The target was a SPOR domain-containing protein from Rhodobacterales.

Target sequence: PQTSSLDRPYIQIGIFSVEANANRTAQMMRDADLSPIVHEQSSSGRTFWRVVIGPAQTSAERNRMRETVRGLGFTDAYFVTN

Starting nanobody (numbered sequentially along the chain): QVQLVESGGGVVQAGGSLRLSCAASGSIYKILVMAWYRQAPGNVRRLVAAILPAGGTTNYEDSVRGRFTISRDNAENTVSLQMNSLKPEDTAIYYCNVEYAVSPGEPSRQSWGQGTQVTVSS

Predicted structure:
Amino acid sequence: PQTSSLDRPYIQIGIFSVEANANRTAQMMRDADLSPIVHEQSSSGRTFWRVVIGPAQTSAERNRMRETVRGLGFTDAYFVTN
Amino acid sequence: QVQLVESGGGVVQAGGSLRLSCAASGSIYKILVMAWYRQAPGNVRRLVAAILPAGGTTNYEDSVRGRFTISRDNAENTVSLQMNSLKPEDTAIYYCNVEYAVSPGEPSRQSWGQGTQVTVSS
């Protein structure tokens, strides 16, 4: 992926405990022409799947992506570094 | 910590309809996914249908597509499964499942209902 000058070029959608649900959410993002990434992570012996979209290259693009995500019902989505 | 109460199961003849309902209560910041699973005797529990909060996006098992409709009521934290054109193969214990977060930025958790029996006789 291209590098970005933004401090937080990704938007976090959710941290799922069910892999299939993370993948369903990612597919929803792809269907909306967004670029999802599903990160598999472990914490305290449990596996989680964190869904983000990005990276955005400009603040305008990032804001547009957030508005799309909010329109999909993810109203508490927030900017993250990766 | 989240309690799920299912209702609506029972015995019905093939071709009939049933509507399952499941209400979620407890400490919930947001619900990520609501779903119905089923488990027939001798089989593993399998997804029947899932609904995501955004836009009502739904997923269905191939064998129920077109016959079952999943829906949710956001104000009541309730998910329903309208089951039409029931077949004996639909006989199973149906379980409500919710993936939810208790606070912002926290990994989600799951809760399961006790299950409700659906029996379709031919």

All structures and binding outcomes here were computed, not measured.

## Trial 1

The first swaps were L52→V/G55→Y, in CDR2. L52 lay against target R24, T25 and M28, while G55 grazed target L72. Predicted affinity fell sharply relative to the template (the best design so far). Y55 reached M28 and L72, but V52 kept only M28, and binder N59 lost its hydrogen bond to R24. Valine may have been too short to span this helix face.

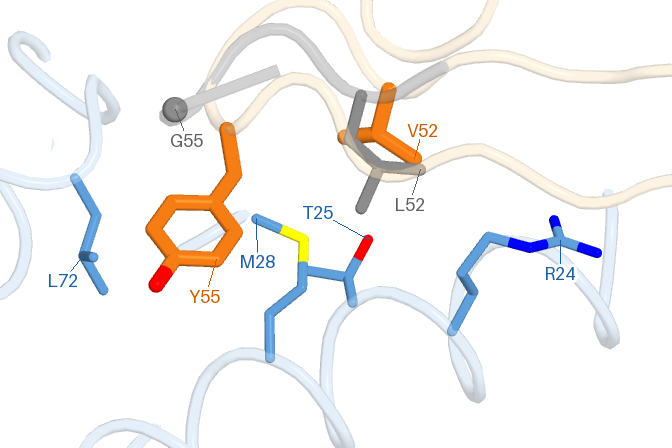
L52→V/G55→Y near target R24, T25, M28 and L72, with old side chains gray, new ones orange and target residues blue. Each close-up shows one of several predicted models, with close polar atoms joined by dashes; the text counts only contacts that most of the models share.

## Trial 2

L32→F/L52→F replaced the CDR1 leucine touching target F16 and the CDR2 leucine on target R24, T25 and M28. The pair likely disfavored complex formation. F32 still met F16, while F52 traded T25 for N21. The rigid rings may have fitted less well than leucine.

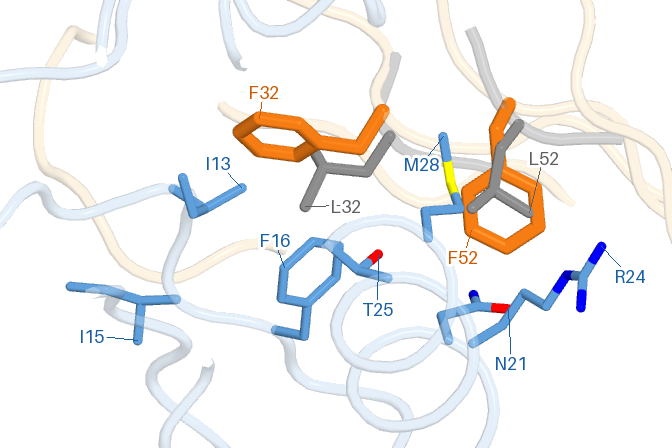
L32→F/L52→F with target F16, N21, R24, T25 and M28.

## Trial 3

In Y29→T/A50→F, CDR1's Y29 had packed against and hydrogen-bonded to target D76, and CDR2's A50 had skimmed target R24. The modelled complex appeared less stable than the template's. T29 made no lasting contact. F50 settled on R24 as binder N59 lost hold of it, suggesting that the ring displaced a polar partner.

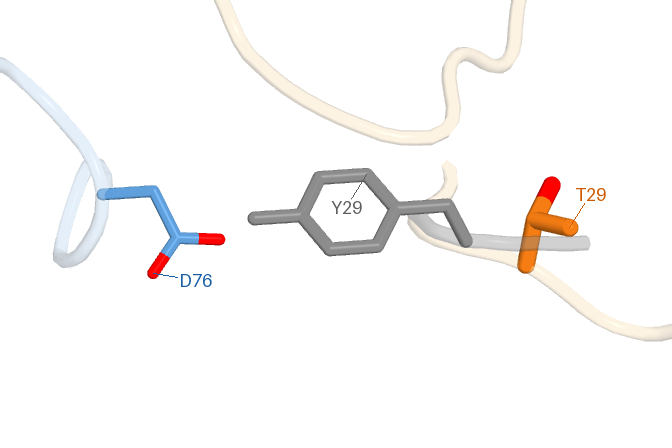
Y29→T beside target D76.

## Trial 4

E99→L/P107→R altered CDR3. E99 had touched target F16 and V18 and hydrogen-bonded to the S17 and V18 backbone, as well as to S17 and N21. P107 had rested on target I15 and F48. Predicted affinity was severely compromised, and no reliable pose emerged. Leucine could not accept glutamate's hydrogen bonds, a plausible cause, although R107 may have contributed.

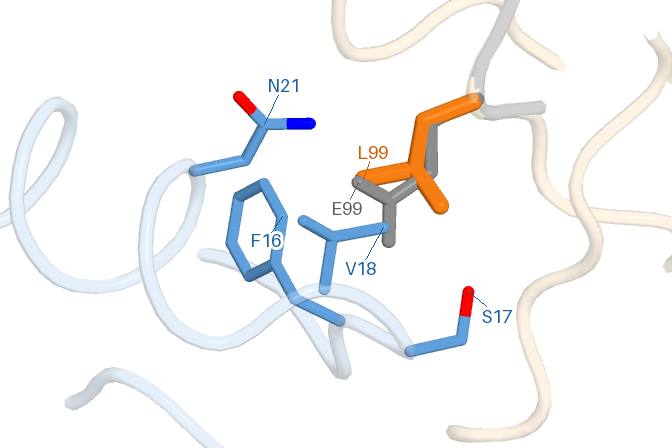
E99→L, overlaid on the template's pose, with target F16, S17, V18 and N21.

## Trial 5

G55→M/S108→M changed the glycine near target L72 and a CDR3 serine that paired backbones with target I15 and also hydrogen-bonded to S17. The swaps likely disfavored complex formation strongly, leaving the binder's placement uncertain. Methionine lacked serine's hydroxyl and may have crowded the paired backbones.

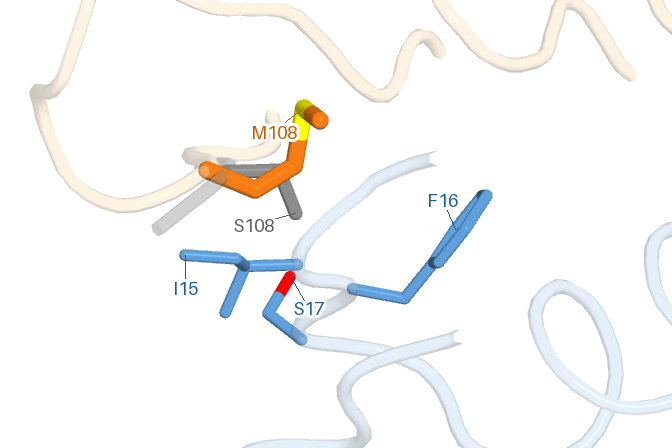
S108→M, overlaid on the template's pose, with target I15, F16 and S17.

## Trial 6

L52→K/A54→L involved the leucine on target R24, T25 and M28, and a CDR2 alanine that touched target M28 and shared a backbone hydrogen bond with L72. The predicted complex appeared far less stable, with no trustworthy pose. A positive charge beside R24, or extra bulk against L72, could have been responsible.

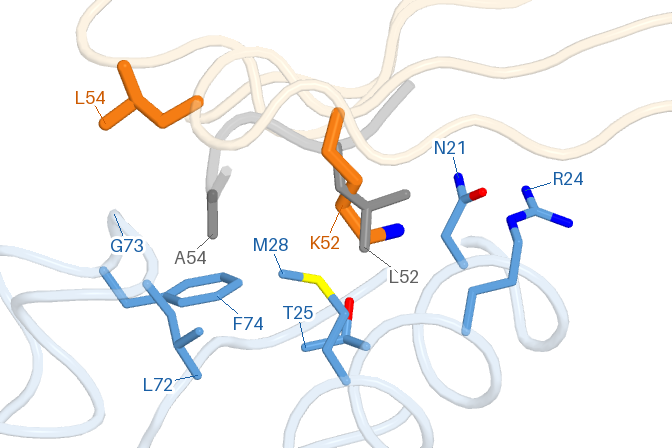
L52→K/A54→L with target R24, T25, M28 and L72.

## Trial 7

L32→F/S108→P revisited the leucine on target F16 and the serine bonded to target I15 and S17. Predicted affinity dropped steeply, and the pose was unresolved. F32 had retained a pose in trial 2, which cast suspicion on proline, a residue with neither a backbone NH nor a hydroxyl to donate.

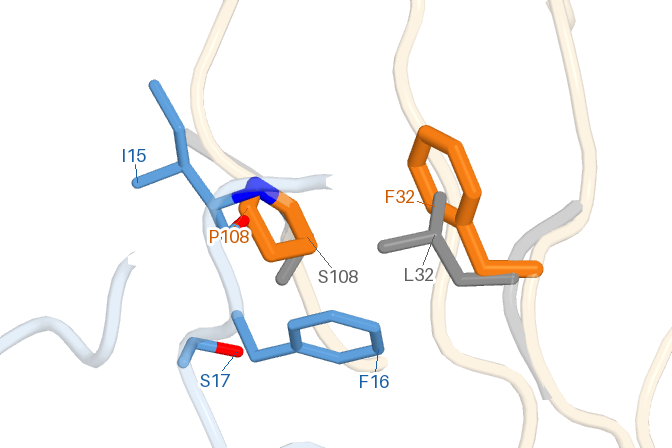
L32→F/S108→P, overlaid on the template's pose, with target I15, F16 and S17.

## Trial 8

With G55→R/P107→L, the outgoing glycine had brushed target L72 and the proline had contacted target I15 and F48. The combination likely disfavored complex formation. L107 kept both partners, R55 found no stable one, and a few contacts formed elsewhere. The contacts did not explain the decline.

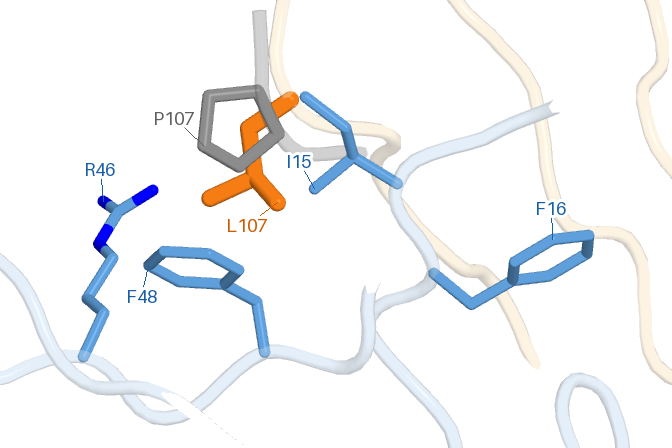
P107→L with target I15 and F48.

## Trial 9

N59→Q/E99→H exchanged CDR2's hydrogen-bond partner for target R24 and the glutamate engaging target F16, S17, V18 and N21. The modelled complex appeared much less stable and had no dependable geometry. Histidine, though polar, probably could not reproduce the carboxylate's several hydrogen bonds.

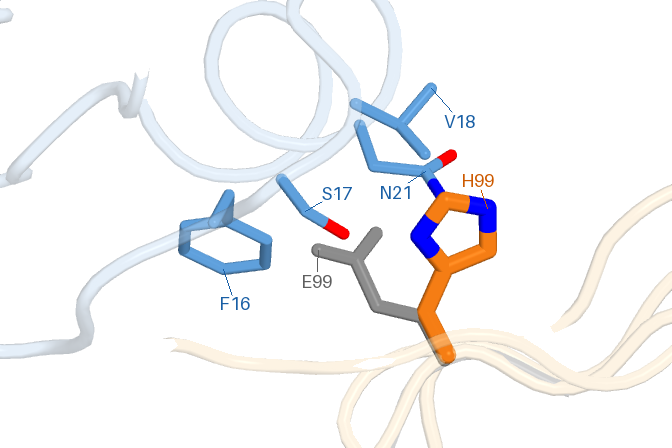
E99→H, overlaid on the template's pose, with target F16, S17, V18 and N21.

## Trial 10

G55→L/P107→F replaced the glycine at the edge of target L72 and the proline on target I15 and F48. Predicted affinity was greatly reduced, without a credible pose. Both swaps added bulk, and both glycine and proline can set a loop's shape, so either loop may have been distorted.

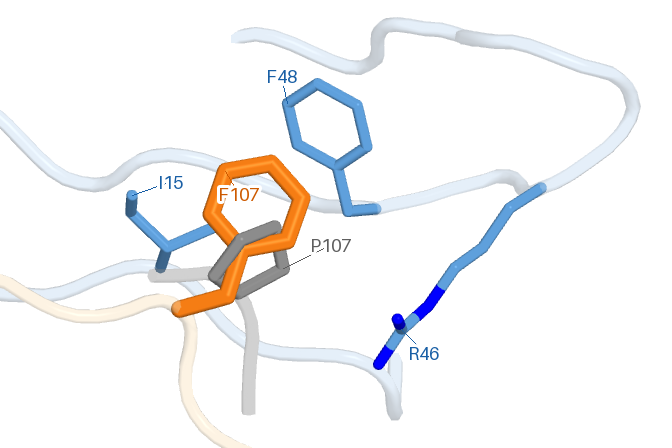
P107→F with target I15, R46 and F48.

## Trial 11

In N59→D/G105→R, the asparagine had hydrogen-bonded to target R24, and the CDR3 glycine had only skirted target I15 and Y78. The pair likely favored complex formation and became the template. D59 formed a salt bridge with R24, and R105 lay against Y78. Either the charge pairing or the added aromatic contact could have helped.

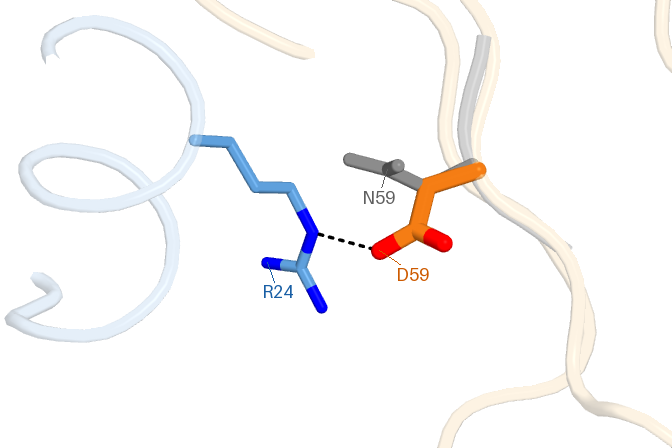
N59→D beside target R24.

## Trial 12

L52→I/D59→R changed the leucine then touching target R24 and M28, and the aspartate paired with R24. The predicted complex appeared about as stable as the template's, and the swaps were not kept. I52 preserved both contacts, while R59 hardly met R24. The salt bridge therefore seemed dispensable.

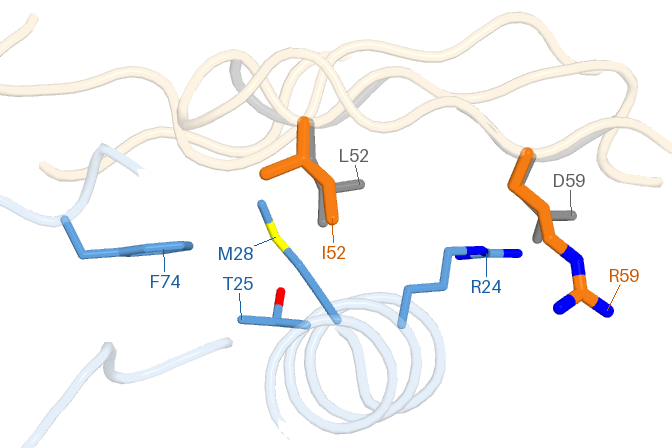
L52→I/D59→R with target R24, T25, M28 and F74.

## Trial 13

E99→W/R105→V replaced the glutamate bonded to target S17, V18 and N21, and the arginine on target Y78. Predicted affinity was heavily compromised, and no convincing pose was found. As with leucine and histidine, loss of the carboxylate was the likeliest cause, though position 99 was never changed alone.

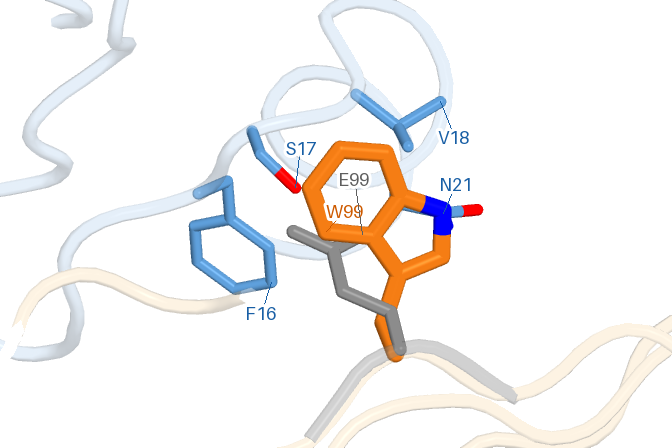
E99→W, overlaid on the template's pose, with target F16, S17, V18 and N21.

## Trial 14

For V33→L/T57→R, CDR1's valine had contacted target N21 and CDR2's threonine target M28. The swaps likely favored complex formation and were carried forward. L33 stayed on N21, while R57 hydrogen-bonded to the target's D31 backbone and packed against A32 and L72. Binder framework residues Y37 and L47 also reached target A20. The wider footprint may have outweighed lost contacts, including binder L52's with R24.

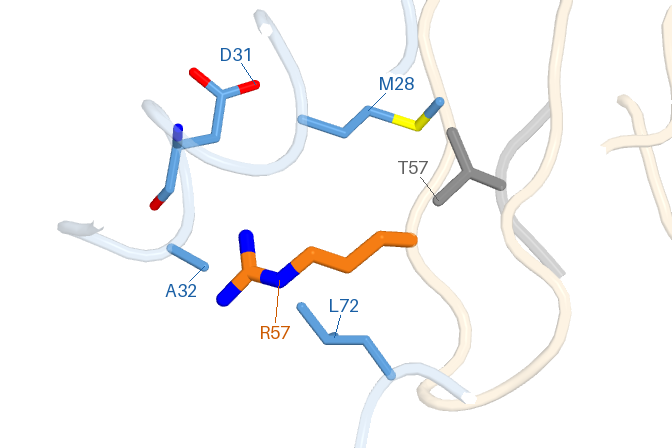
V33→L/T57→R, showing position 57 with target M28, D31, A32 and L72.

## Trial 15

L33→K/R57→P replaced the leucine on target N21 and the arginine spanning target D31, A32 and L72. The modelled complex appeared far less stable, with its pose in doubt. Lysine may have buried a charge, while proline could not match arginine's reach and may have bent CDR2.

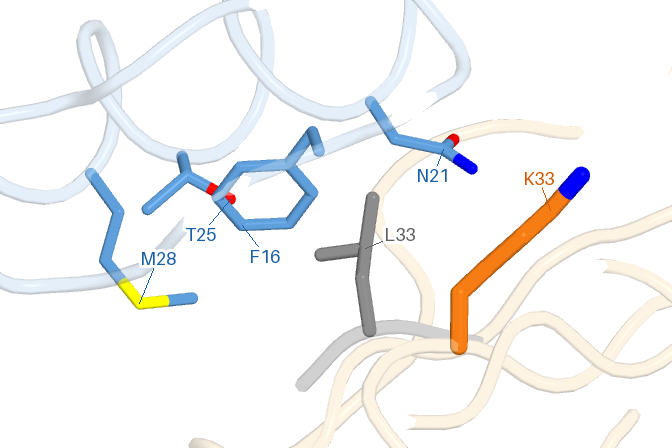
L33→K with target F16, N21, T25 and M28.

## Trial 16

Y29→N/D59→N changed a tyrosine that by then had no persistent target contact, and the aspartate touching target M28 and salt-bridged to R24. Predicted affinity improved, giving a new template. N29 also stayed clear of the target, while N59 hydrogen-bonded to R24 and kept M28. Binder R65 no longer sat close to R24, so reduced repulsion may have contributed.

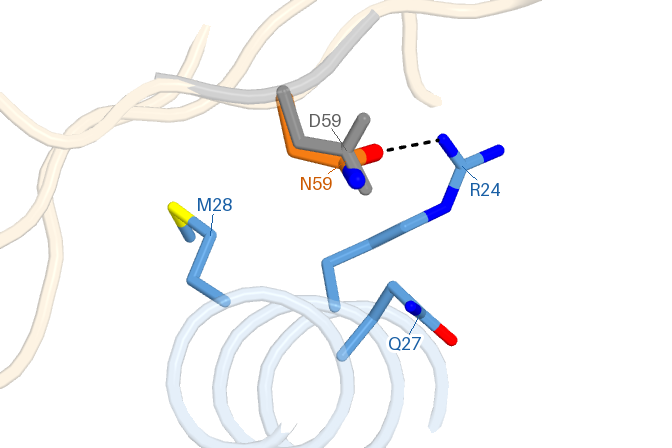
D59→N with target R24, Q27 and M28.

## Trial 17

L33→V/R105→G restored two starting residues, removing the leucine on target N21 and the arginine on target Y78. This likely left complex formation unaffected, and the template stood. V33 touched F16 and N21, while G105 made only glancing contacts. Because this variant differed from the start only by N29 and R57, that pair seemed sufficient for the overall predicted gain.

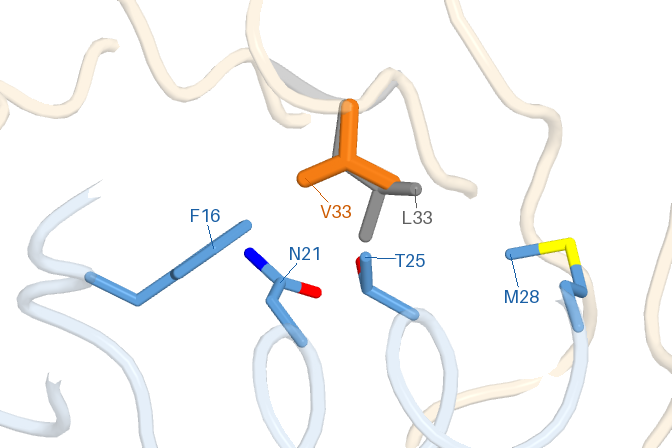
L33→V with target F16, N21, T25 and M28.

## Trial 18

In L33→I/P107→D, the leucine had met target N21 and the proline target F48. The predicted complex appeared as stable as the template's, which was retained. I33 contacted F16 and N21, and D107 formed a salt bridge with target R46, perhaps offsetting the loss of packing on F48.

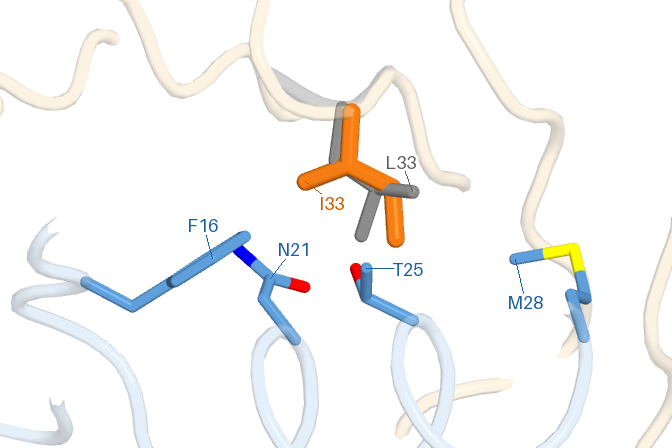
L33→I with target F16, N21, T25 and M28.

## Trial 19

L32→G/T58→L replaced the leucine on target F16 and a CDR2 threonine marginally touching target M28. Predicted affinity fell markedly. G32 lost F16 and L58 gained nothing, while binder E99 lost its packing on target V18. Uncovering the F16 ring and loosening CDR1 were plausible causes.

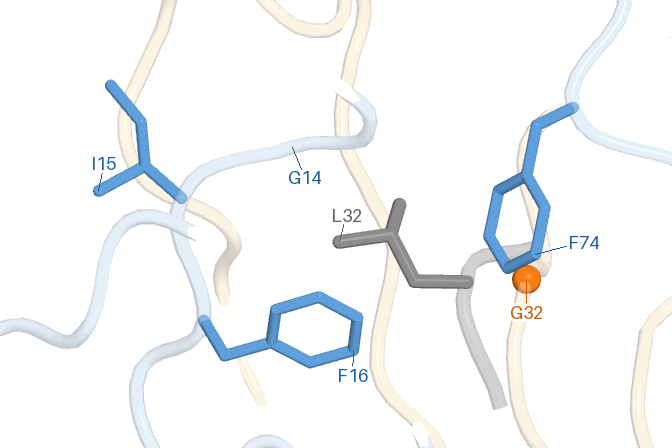
L32→G with target G14, I15, F16 and F74.

## Final design

The best design came from trial 16 and carried Y29→N/V33→L/T57→R/G105→R. It had a confidently modelled interface and was predicted to bind far better than the start.

Final sequence: QVQLVESGGGVVQAGGSLRLSCAASGSINKILLMAWYRQAPGNVRRLVAAILPAGGRTNYEDSVRGRFTISRDNAENTVSLQMNSLKPEDTAIYYCNVEYAVSPREPSRQSWGQGTQVTVSS

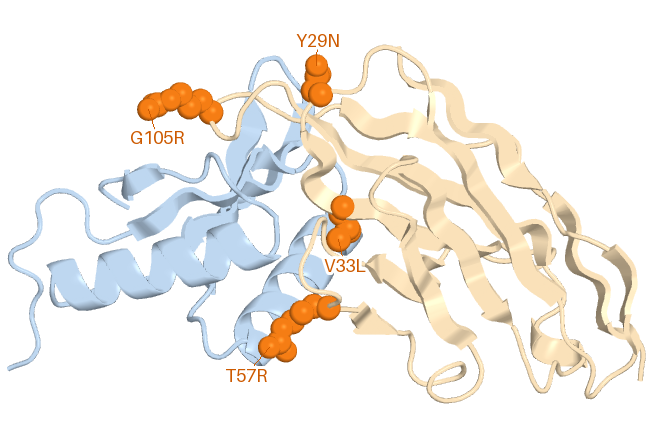
The whole final complex, with the target pale blue, the binder pale orange and side chains that differ from the start as orange spheres.

## What the predictions favored

Since swaps came in pairs, the preferences at single positions remained inferences. The predictions favored a polar CDR3 anchor, with binder E99 bonded to the target's S17–V18 loop and S108 to target I15 and S17. Every variant replacing either lost a reliable pose.

Around this anchor, they favored medium aliphatic side chains: leucine at binder 32 on target F16, valine, leucine or isoleucine at 33 on N21, and leucine or isoleucine at 52 on M28. Binder A54 and G55 were best left small beside target L72. The best designs had arginine at 57, reaching target D31, A32 and L72, and a neutral asparagine at 59 sufficed for R24. Binder K30, never varied, paired with target D76. Position 105 accepted glycine or arginine, and 107 proline or aspartate.

The predictions argued against lysine at 33 or 52, aromatic rings at 32, 50 or 52, glycine at 32, proline at 57, and larger hydrophobic or basic side chains at 55 and 107.